Client: A lone arginine stands out among the mostly nonpolar residues at this site on my target, an SseB N-terminal domain-containing protein from Kitasatospora.

The target sequence is: MPGAELAERLVALHEGQIDSARVVLEFRRSAVLVPTRGGEPLAADLGGVQWLYAFTGEDALMRYAQAGELGPEVPYLTVYGWRLMDVAVPAMGVPAGVAVDVAGPAPFLLPPVRGVVPDAVAVDRG

My starting binder, a nanobody, is: QVQLVESGGGLVQAGDSLRLSCAASGRISRNSPMGWFRQAPGKERERVASIWEAMGLTDYADSVKGRFTISRDNAKRTLYLQMNTLKPEDTAVYYCAAQRYGRYDYWGQGTQVTVSS

A model of the two together, with the target as the first chain:
């Protein structure tokens, strides 16, 4: 199951049992579902950052789709988290991160900062 | 189909407070950000505040931090902007907006706020 261990890590983080560094590492090696429209990843725009949506499994994606305006079929790509962080985020050309399991009980943001995205596209370059 | 209608604007003096409301007709998901924008005469429209309720996040333009507060009442399908310590430079038409697919596709008609010195 894509993202099953990641989903467990997100719950553990939300309950205070692990820290976010553990979740970032788990995200990178997990396969996640990225919803698309017209072939492009869906995103949200907040705080000057484009947030790509990612989901730990089809149940998580369906919770998001049912809570929104999306129809019963949502096109998606399955990609490894490291590919989102190291390839897709830099290709955005603007500050970008990832929002995981939006509409779920344990959502998580991977912000465009050092340690999460490549240093060249991090917003906190020192 | 979503329609957004702003209210609560008016003429006030510097230092006063106002609360803007944005009533939504139709379904607006908490899974996408909503926001308030403003446009002063001769200037580009600018973001004032945004809220992404599903993630528990808000964001503010530097010029309004500490003075303005965005909030949302899902039961009433209403977005609010509490504006305290108003200044003449806050004079603008204020717009409510909601995102679809990472872009602000739904916009209200706007409400005028005028702050006299």
């Amino acid at each position: 199951m894509p993202g099953a261990e990641l989903a467990e890590r997100l719950v553990a983080l939300h309950e205070g049992q692990i820290d976010s560094a553990r979740v970032v590492l788990e995200f990178r090696r997990s396969a996640v579902l990225v919803p698309t429209r017209g072939g492009e990843p869906l995103a949200a725009d907040l705080g000057g950052v484009q947030w790509l949506y990612a989901f730990t499994g089809e149940d998580a994606l369906m919770r998001y789709a049912q809570a929104g305006e999306l129809g019963p079929e949502v096109p998606y790509l399955t990609v490894y988290g490291w590919r989102l962080m190291d390839v897709a985020v830099p290709a955005m050309g603007v500050p970008a991160g990832v929002a995981v399991d939006v509409a779920g009980p344990a959502p998580f943001l991977l912000p465009p900062v050092r340690g999460v995205v490549p240093d060249a596209v991090a917003v906190d370059r020192g | 189909q979503v329609q957004l209608v702003e209210s609560g604007g008016g003429l006030v003096q510097a230092g006063d407070s106002l609360r803007l409301s944005c009533a939504a007709s139709g379904r607006i998901s908490r899974n996408s950000p909503m926001g308030w924008f403003r446009q002063a005469p001769g200037k580009e429209r600018e973001r004032v505040a945004s809220i992404w309720e599903a993630m528990g996040l808000t964001d503010y333009a530097d010029s309004v931090k500490g003075r303005f507060t965005i909030s949302r009442d899902n039961a009433k399908r209403t977005l609010y902007l509490q504006m305290n310590t108003l200044k003449p430079e806050d004079t603008a038409v204020y717009y409510c907006a909601a995102q679809r697919y990472g872009r602000y596709d739904y916009w209200g008609q706007g409400t005028q706020v005028t702050v006299s010195s």

Consultant: That is target Arg37, numbering each chain sequentially rather than by an antibody scheme. The binder's CDR3 loop meets it, CDR2 covers a hydrophobic patch around target Leu46, and CDR1 lies by the helix bearing target Ala67. All structures and binding effects here are computed estimates, untested by experiment.

Client: Binder Gln99 touches target Asp45 and hydrogen-bonds to its backbone. Is the mutant with glutamate in place of Gln99 a weaker or stronger partner?

Consultant: Stronger, the predictions suggest, so it becomes the parent sequence. Glu99 rests against target Ala44, while binder Ser50 and Trp52 gain contacts with target Leu46 and Val102, respectively. CDR1 also rearranges its hydrogen bonds, so the benefit may come from altered seating.

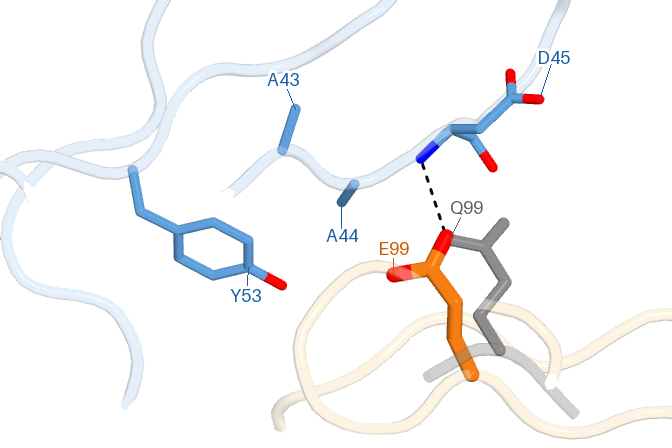
Glutamate (orange) in place of binder Gln99 (gray), with target Ala43, Ala44, Asp45 and Tyr53 in blue. The close-ups each come from a single predicted structure, whose polar contacts are dashed; the discussion ignores those that don't recur across predictions.

Client: Binder Asn31 touches target Val102 and Ala103, Ser50 meets Leu46, and Tyr101 lies against Arg37, Leu42 and Leu70. Is glutamate in place of Asn31, with aspartate in place of both Ser50 and Tyr101, likely to make the binder stickier?

Consultant: No, it is predicted to be less sticky. Glu31 touches target Ala67 and Ala103, and Asp50 hydrogen-bonds to the target's Gly47 backbone. Asp101 forms a salt bridge with Arg37 but loses both leucines. That lost packing may matter, though no mutation is isolated.

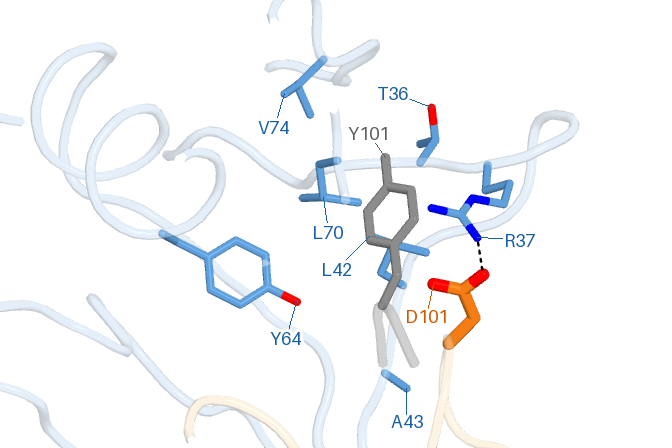
Aspartate in place of binder Tyr101, near target Arg37, Leu42 and Leu70.

Client: Binder Tyr104 only grazes target Asp45. If you tried histidine in place of Tyr104, what would you anticipate for binding?

Consultant: A predicted decline. His104 still just brushes Asp45, while contacts shift elsewhere, with binder Met55 losing target Phe108. The local contacts offer no clear explanation.

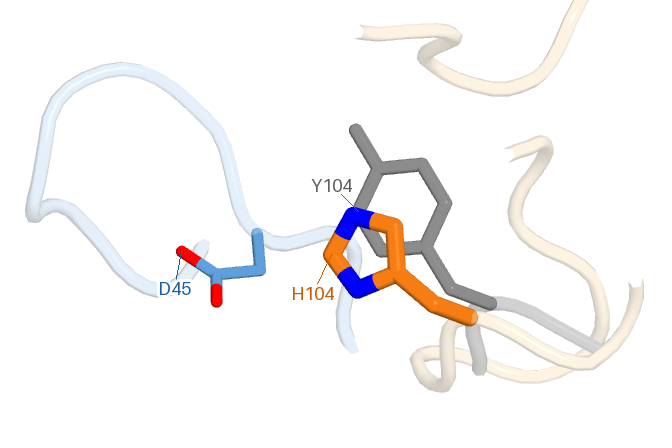
Histidine in place of binder Tyr104, beside target Asp45.

Client: Binder Trp52 nestles among target Ala44, Leu46, Trp51, Tyr53, Ala99 and Val102. Binder Met55 touches target Val102, Pro107, Phe108 and Leu109, and Tyr101 sits against Arg37. Would methionine in place of Trp52, with phenylalanine in place of both Met55 and Tyr101, be an upgrade?

Consultant: No, a large predicted downgrade, with no reliable bound arrangement to inspect. Reshaping two neighboring hydrophobic contacts may spoil the fit, but the three effects cannot be separated.

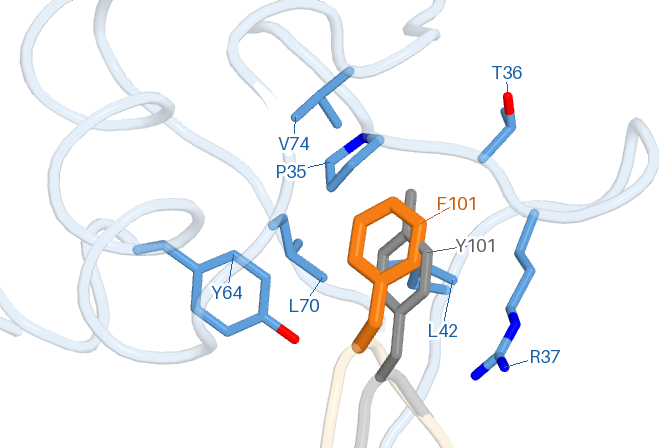
Phenylalanine in place of binder Tyr101, near target Thr36, Arg37, Leu42 and Leu70.

Client: Take methionine in place of Trp52 and phenylalanine in place of Met55 on that patch again, now with tryptophan in place of Tyr104, by target Asp45. Tell me whether this mutant gains or loses affinity.

Consultant: It loses a great deal of predicted affinity and cannot be placed on the target with confidence. Suspicion falls on the two mutations shared with the previous mutant, leaving the effect of Trp104 unknown.

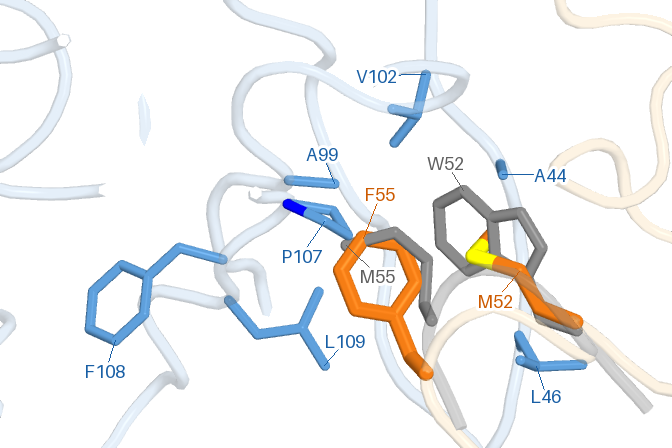
Methionine in place of binder Trp52 and phenylalanine in place of Met55, near target Leu46, Val102 and Phe108.

Client: Binder Ser29 skims target Ala67, Asn31 contacts Val102 and Ala103, and Ser50 touches Leu46. Describe the change in predicted affinity with leucine in place of Ser29, threonine in place of Asn31 and aspartate in place of Ser50.

Consultant: Predicted affinity rises, and all three join Glu99 in the parent sequence. Leu29 hardly reaches target Gly68, but Thr31 settles against the target helix at Tyr64, Ala67 and Gly68. Asp50 keeps Leu46 and hydrogen-bonds to the target's Gly47 backbone, despite the nearby negative charge of Asp45. The helix packing and new bond are plausible contributors, though no single mutation can take the credit.

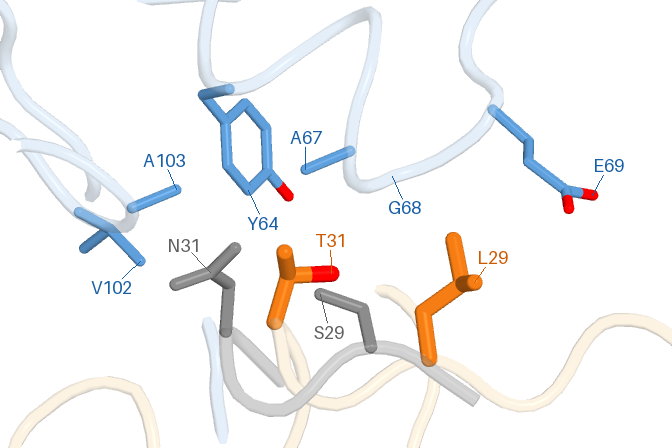
Threonine in place of binder Asn31 and leucine in place of Ser29, near target Tyr64, Ala67 and Gly68.

Client: Binder Glu99 now touches target Ala44 and Asp45, bonding to the latter's backbone. Does arginine in place of Glu99 make a weaker or stronger partner?

Consultant: Much weaker, it appears from the modeling, which yields no trustworthy complex. A positive charge near Asp45 sounds attractive, but arginine may be too long for a space that accepts glutamine and glutamate.

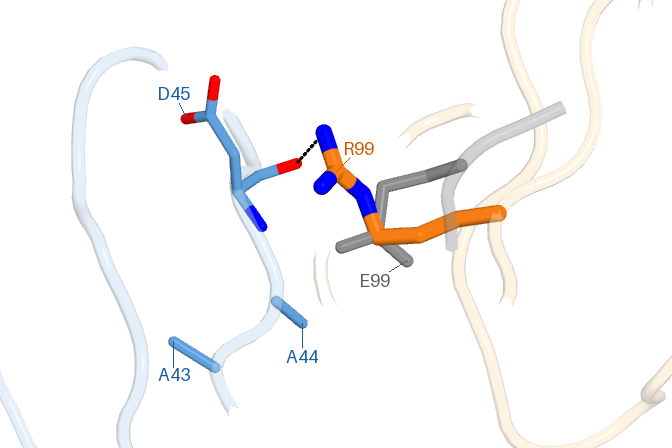
Arginine in place of binder Glu99, near target Ala43, Ala44 and Asp45.

Client: Binder Leu29 grazes target Gly68, Asp50 bonds to Gly47, and Trp52 covers the Leu46 patch. Is serine in place of both Leu29 and Asp50, with phenylalanine in place of Trp52, likely to be stickier?

Consultant: No, it is expected to be far less sticky, and its placement is uncertain. Both serines were present in earlier designs that docked, so I suspect the smaller ring at 52, although it is not tested alone.

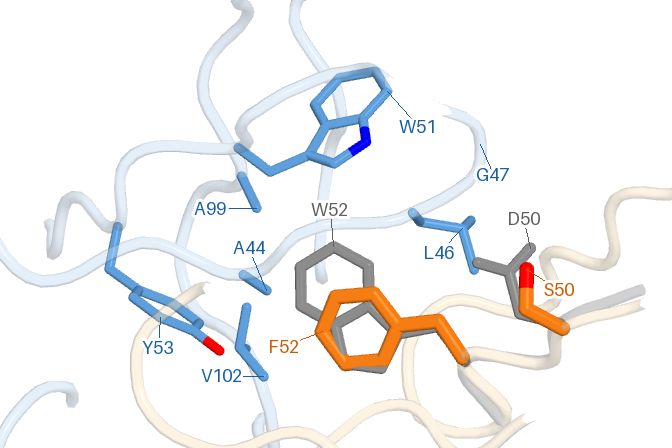
Phenylalanine in place of binder Trp52 and serine in place of Asp50, near target Leu46, Gly47 and Trp51.

Client: Binder Met55 currently lies against target Val102, Pro107 and Leu109. What would you anticipate from valine in place of Met55?

Consultant: A steep decline in predicted binding. Val55 keeps Val102 and Leu109 but loses Pro107. Valine is hydrophobic too, but its short, branched side chain probably lacks methionine's reach.

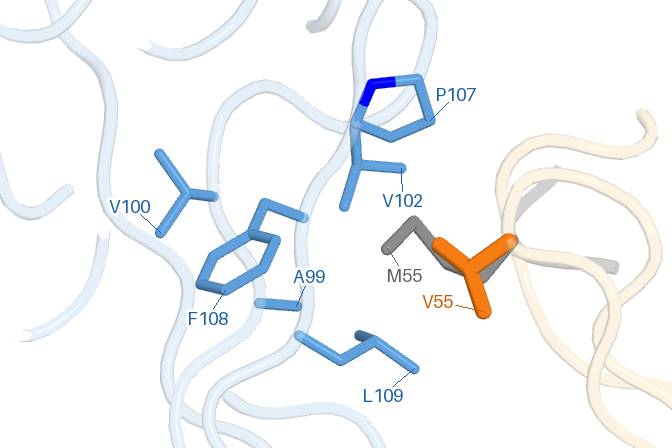
Valine in place of binder Met55, near target Val102, Pro107 and Leu109.

Client: Binder Thr31 rests on target Tyr64, Ala67 and Gly68. Suppose someone put phenylalanine in place of Thr31. Would that be an upgrade?

Consultant: No, a predicted downgrade. Phe31 keeps Ala67 and reaches target Ala103, but gives up Tyr64 and Gly68. The ring may be too bulky to sit snugly against the helix.

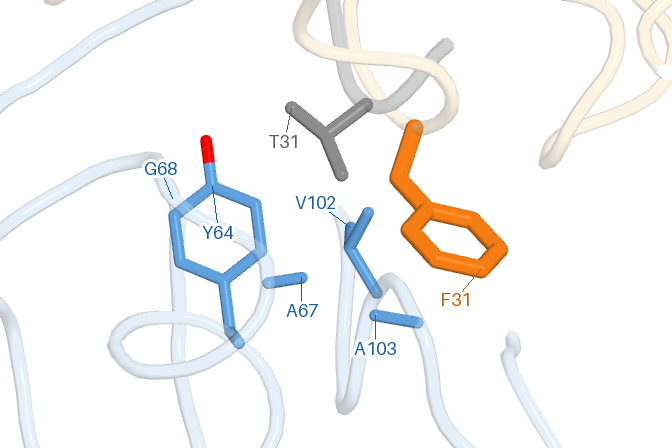
Phenylalanine in place of binder Thr31, near target Tyr64, Ala67, Gly68 and Ala103.

Client: Binder Tyr101 contacts target Arg37, Leu42 and Leu70. Tell me whether the mutant with leucine in place of Tyr101 gains or loses affinity.

Consultant: It loses predicted affinity. Leu101 touches the same three residues and even adds a backbone hydrogen bond to Arg37, so those contacts do not explain the loss. A flat ring may suit this surface better, and neighboring binder Gly102 also loses its bond to target Gln50.

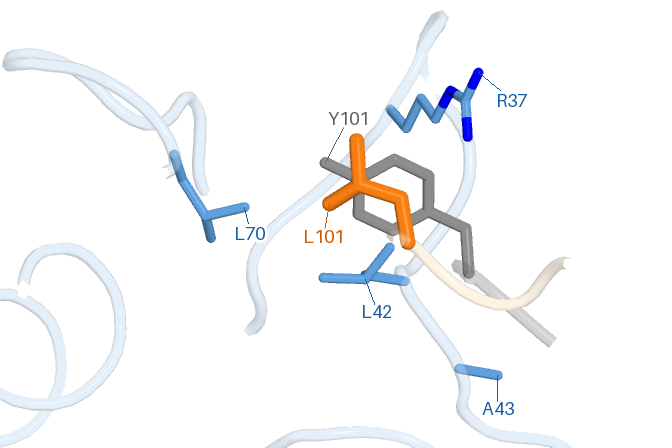
Leucine in place of binder Tyr101, near target Arg37, Leu42 and Leu70.

Client: Binder Ser32 makes only glancing contact with target Tyr53. How does predicted affinity change with glycine in place of Ser32?

Consultant: Predicted affinity falls. Gly32 has no lasting target contact, and binder Arg47 loses its salt bridge to target Asp45. Glycine's flexibility may loosen CDR1.

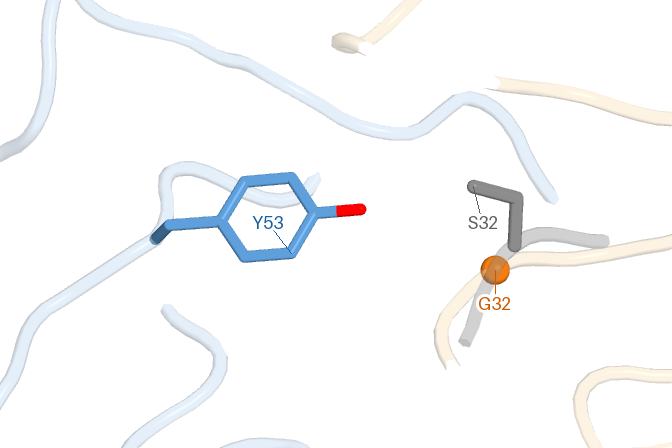
Glycine in place of binder Ser32, beside target Tyr53.

Client: Binder Trp52 spans the patch that includes target Leu46, Trp51 and Tyr53. Does asparagine in place of Trp52 give a weaker or stronger partner?

Consultant: Far weaker, by prediction, and no convincing docking emerges. This mutation isolates position 52: a small polar amide presumably cannot cover the nonpolar surface that tryptophan's broad ring buries.

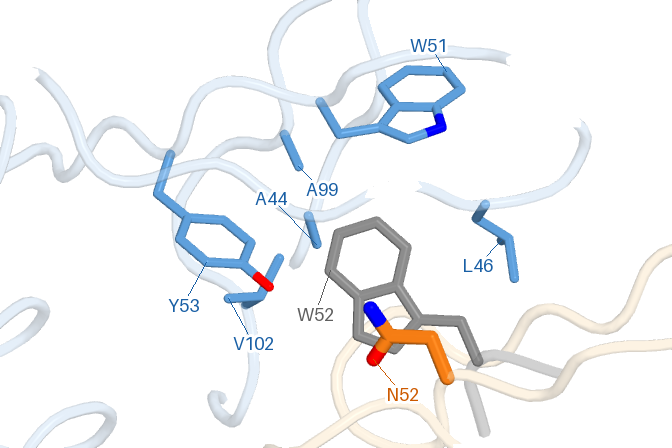
Asparagine in place of binder Trp52, near target Leu46, Trp51 and Tyr53.

Client: Binder Arg27 forms a salt bridge with target Glu69. Is isoleucine in place of Arg27 likely to make the binder stickier?

Consultant: No, predicted binding is about unchanged, and the parent sequence keeps Arg27. Ile27 scarcely meets Glu69. The bridge probably adds little, as is common where water competes for charged groups.

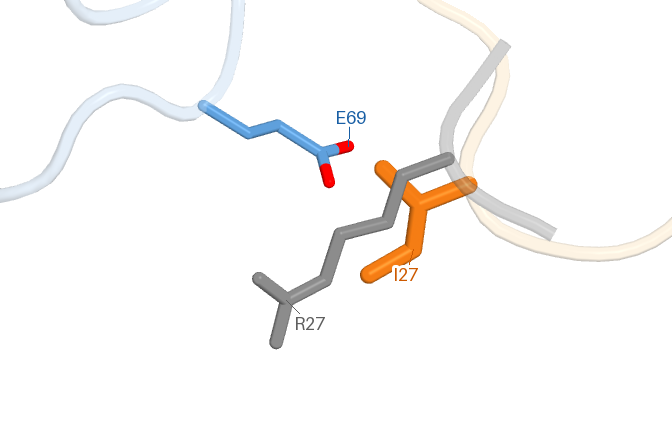
Isoleucine in place of binder Arg27, beside target Glu69.

Client: Binder Leu29 brushes the target helix, Thr31 rests on it, and Trp52 covers the hydrophobic patch. What would you anticipate from glycine in place of Leu29, serine in place of Thr31 and aspartate in place of Trp52?

Consultant: A sharp decline in computed binding, with no dependable structure for the complex. A charge on that nonpolar patch is the likeliest cause, although the CDR1 mutations may contribute.

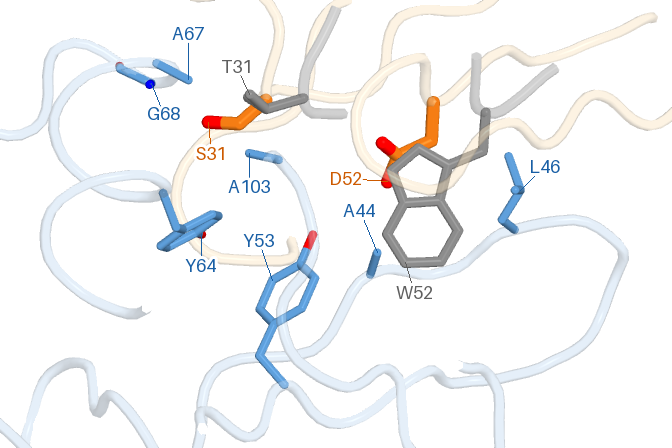
Aspartate in place of binder Trp52 and serine in place of Thr31, near target Leu46, Tyr53 and Tyr64.

Client: Binder Tyr104 now lies against target Asp45. Suppose someone put in only tryptophan in place of Tyr104. Would that be an upgrade?

Consultant: Yes, a predicted upgrade, and it enters the parent sequence. Trp104 keeps that contact and adds a hydrogen bond to Asp45, although binder Arg47 loses its salt bridge there. The larger ring may position its NH donor in a way the smaller histidine could not.

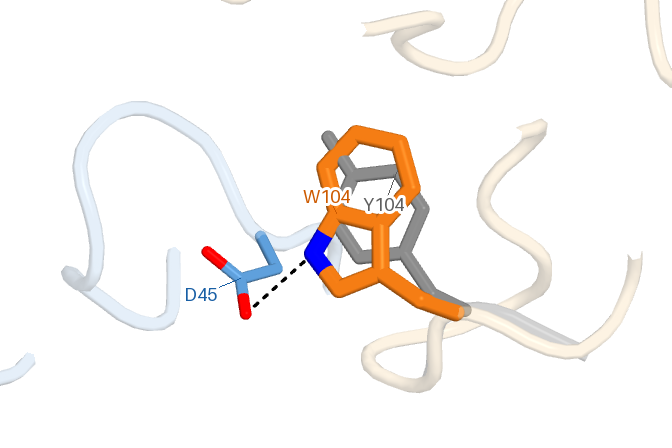
Tryptophan in place of binder Tyr104, beside target Asp45.

Client: Binder Met55 now touches target Ala99, Val102, Pro107, Phe108 and Leu109. Does the mutant with leucine in place of Met55 gain or lose affinity?

Consultant: It loses predicted affinity by a wide margin. Leu55 retains only Val102 and Pro107, and binder Ala54 loses its backbone bond to target Ala103. As with valine, a branched side chain seems unable to follow this surface as flexible methionine does.

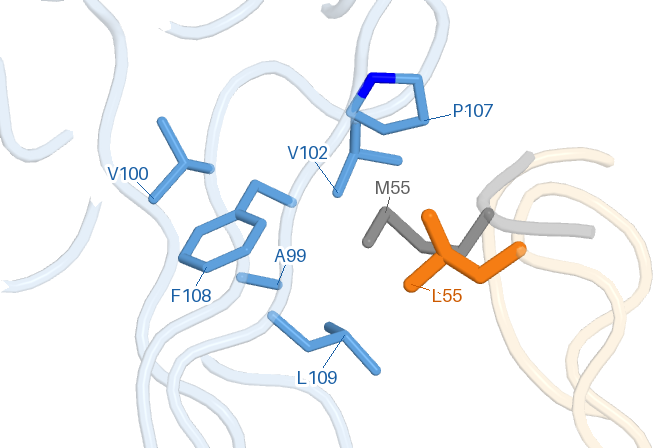
Leucine in place of binder Met55, near target Ala99, Val102, Pro107, Phe108 and Leu109.

Client: Which design comes out best overall?

Consultant: The one carrying Leu29, Thr31, Asp50, Glu99 and Trp104. It is predicted to bind far better than the starting nanobody, with a confidently modeled interface.

Its sequence is: QVQLVESGGGLVQAGDSLRLSCAASGRILRTSPMGWFRQAPGKERERVADIWEAMGLTDYADSVKGRFTISRDNAKRTLYLQMNTLKPEDTAVYYCAAERYGRWDYWGQGTQVTVSS

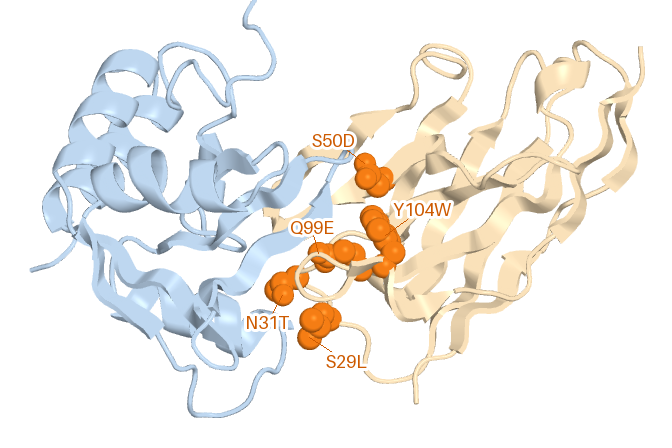
The whole final complex, with the target pale blue, the binder pale orange and the mutated side chains as orange spheres.

Client: What does this target want from a binder?

Consultant: The predictions favor a closely fitted hydrophobic center: binder Trp52 across the target's Leu46 patch, and unbranched Met55 reaching target Pro107, Phe108 and Leu109. In CDR3, they favor Glu99 by target Ala44, aromatic Tyr101 against Arg37, and Trp104 donating a hydrogen bond to Asp45. Compact Thr31 on the target helix and Asp50 at the target's Gly47 backbone are favored as a group with Leu29, while the binder's Arg27 salt bridge looks dispensable.

They argue against replacing binder Trp52, and against branching at 55, arginine at 99, a bulky ring at 31, glycine at 32, leucine at 101 and histidine at 104. Overall, they favor matching the shape of this surface over simply pairing opposite charges.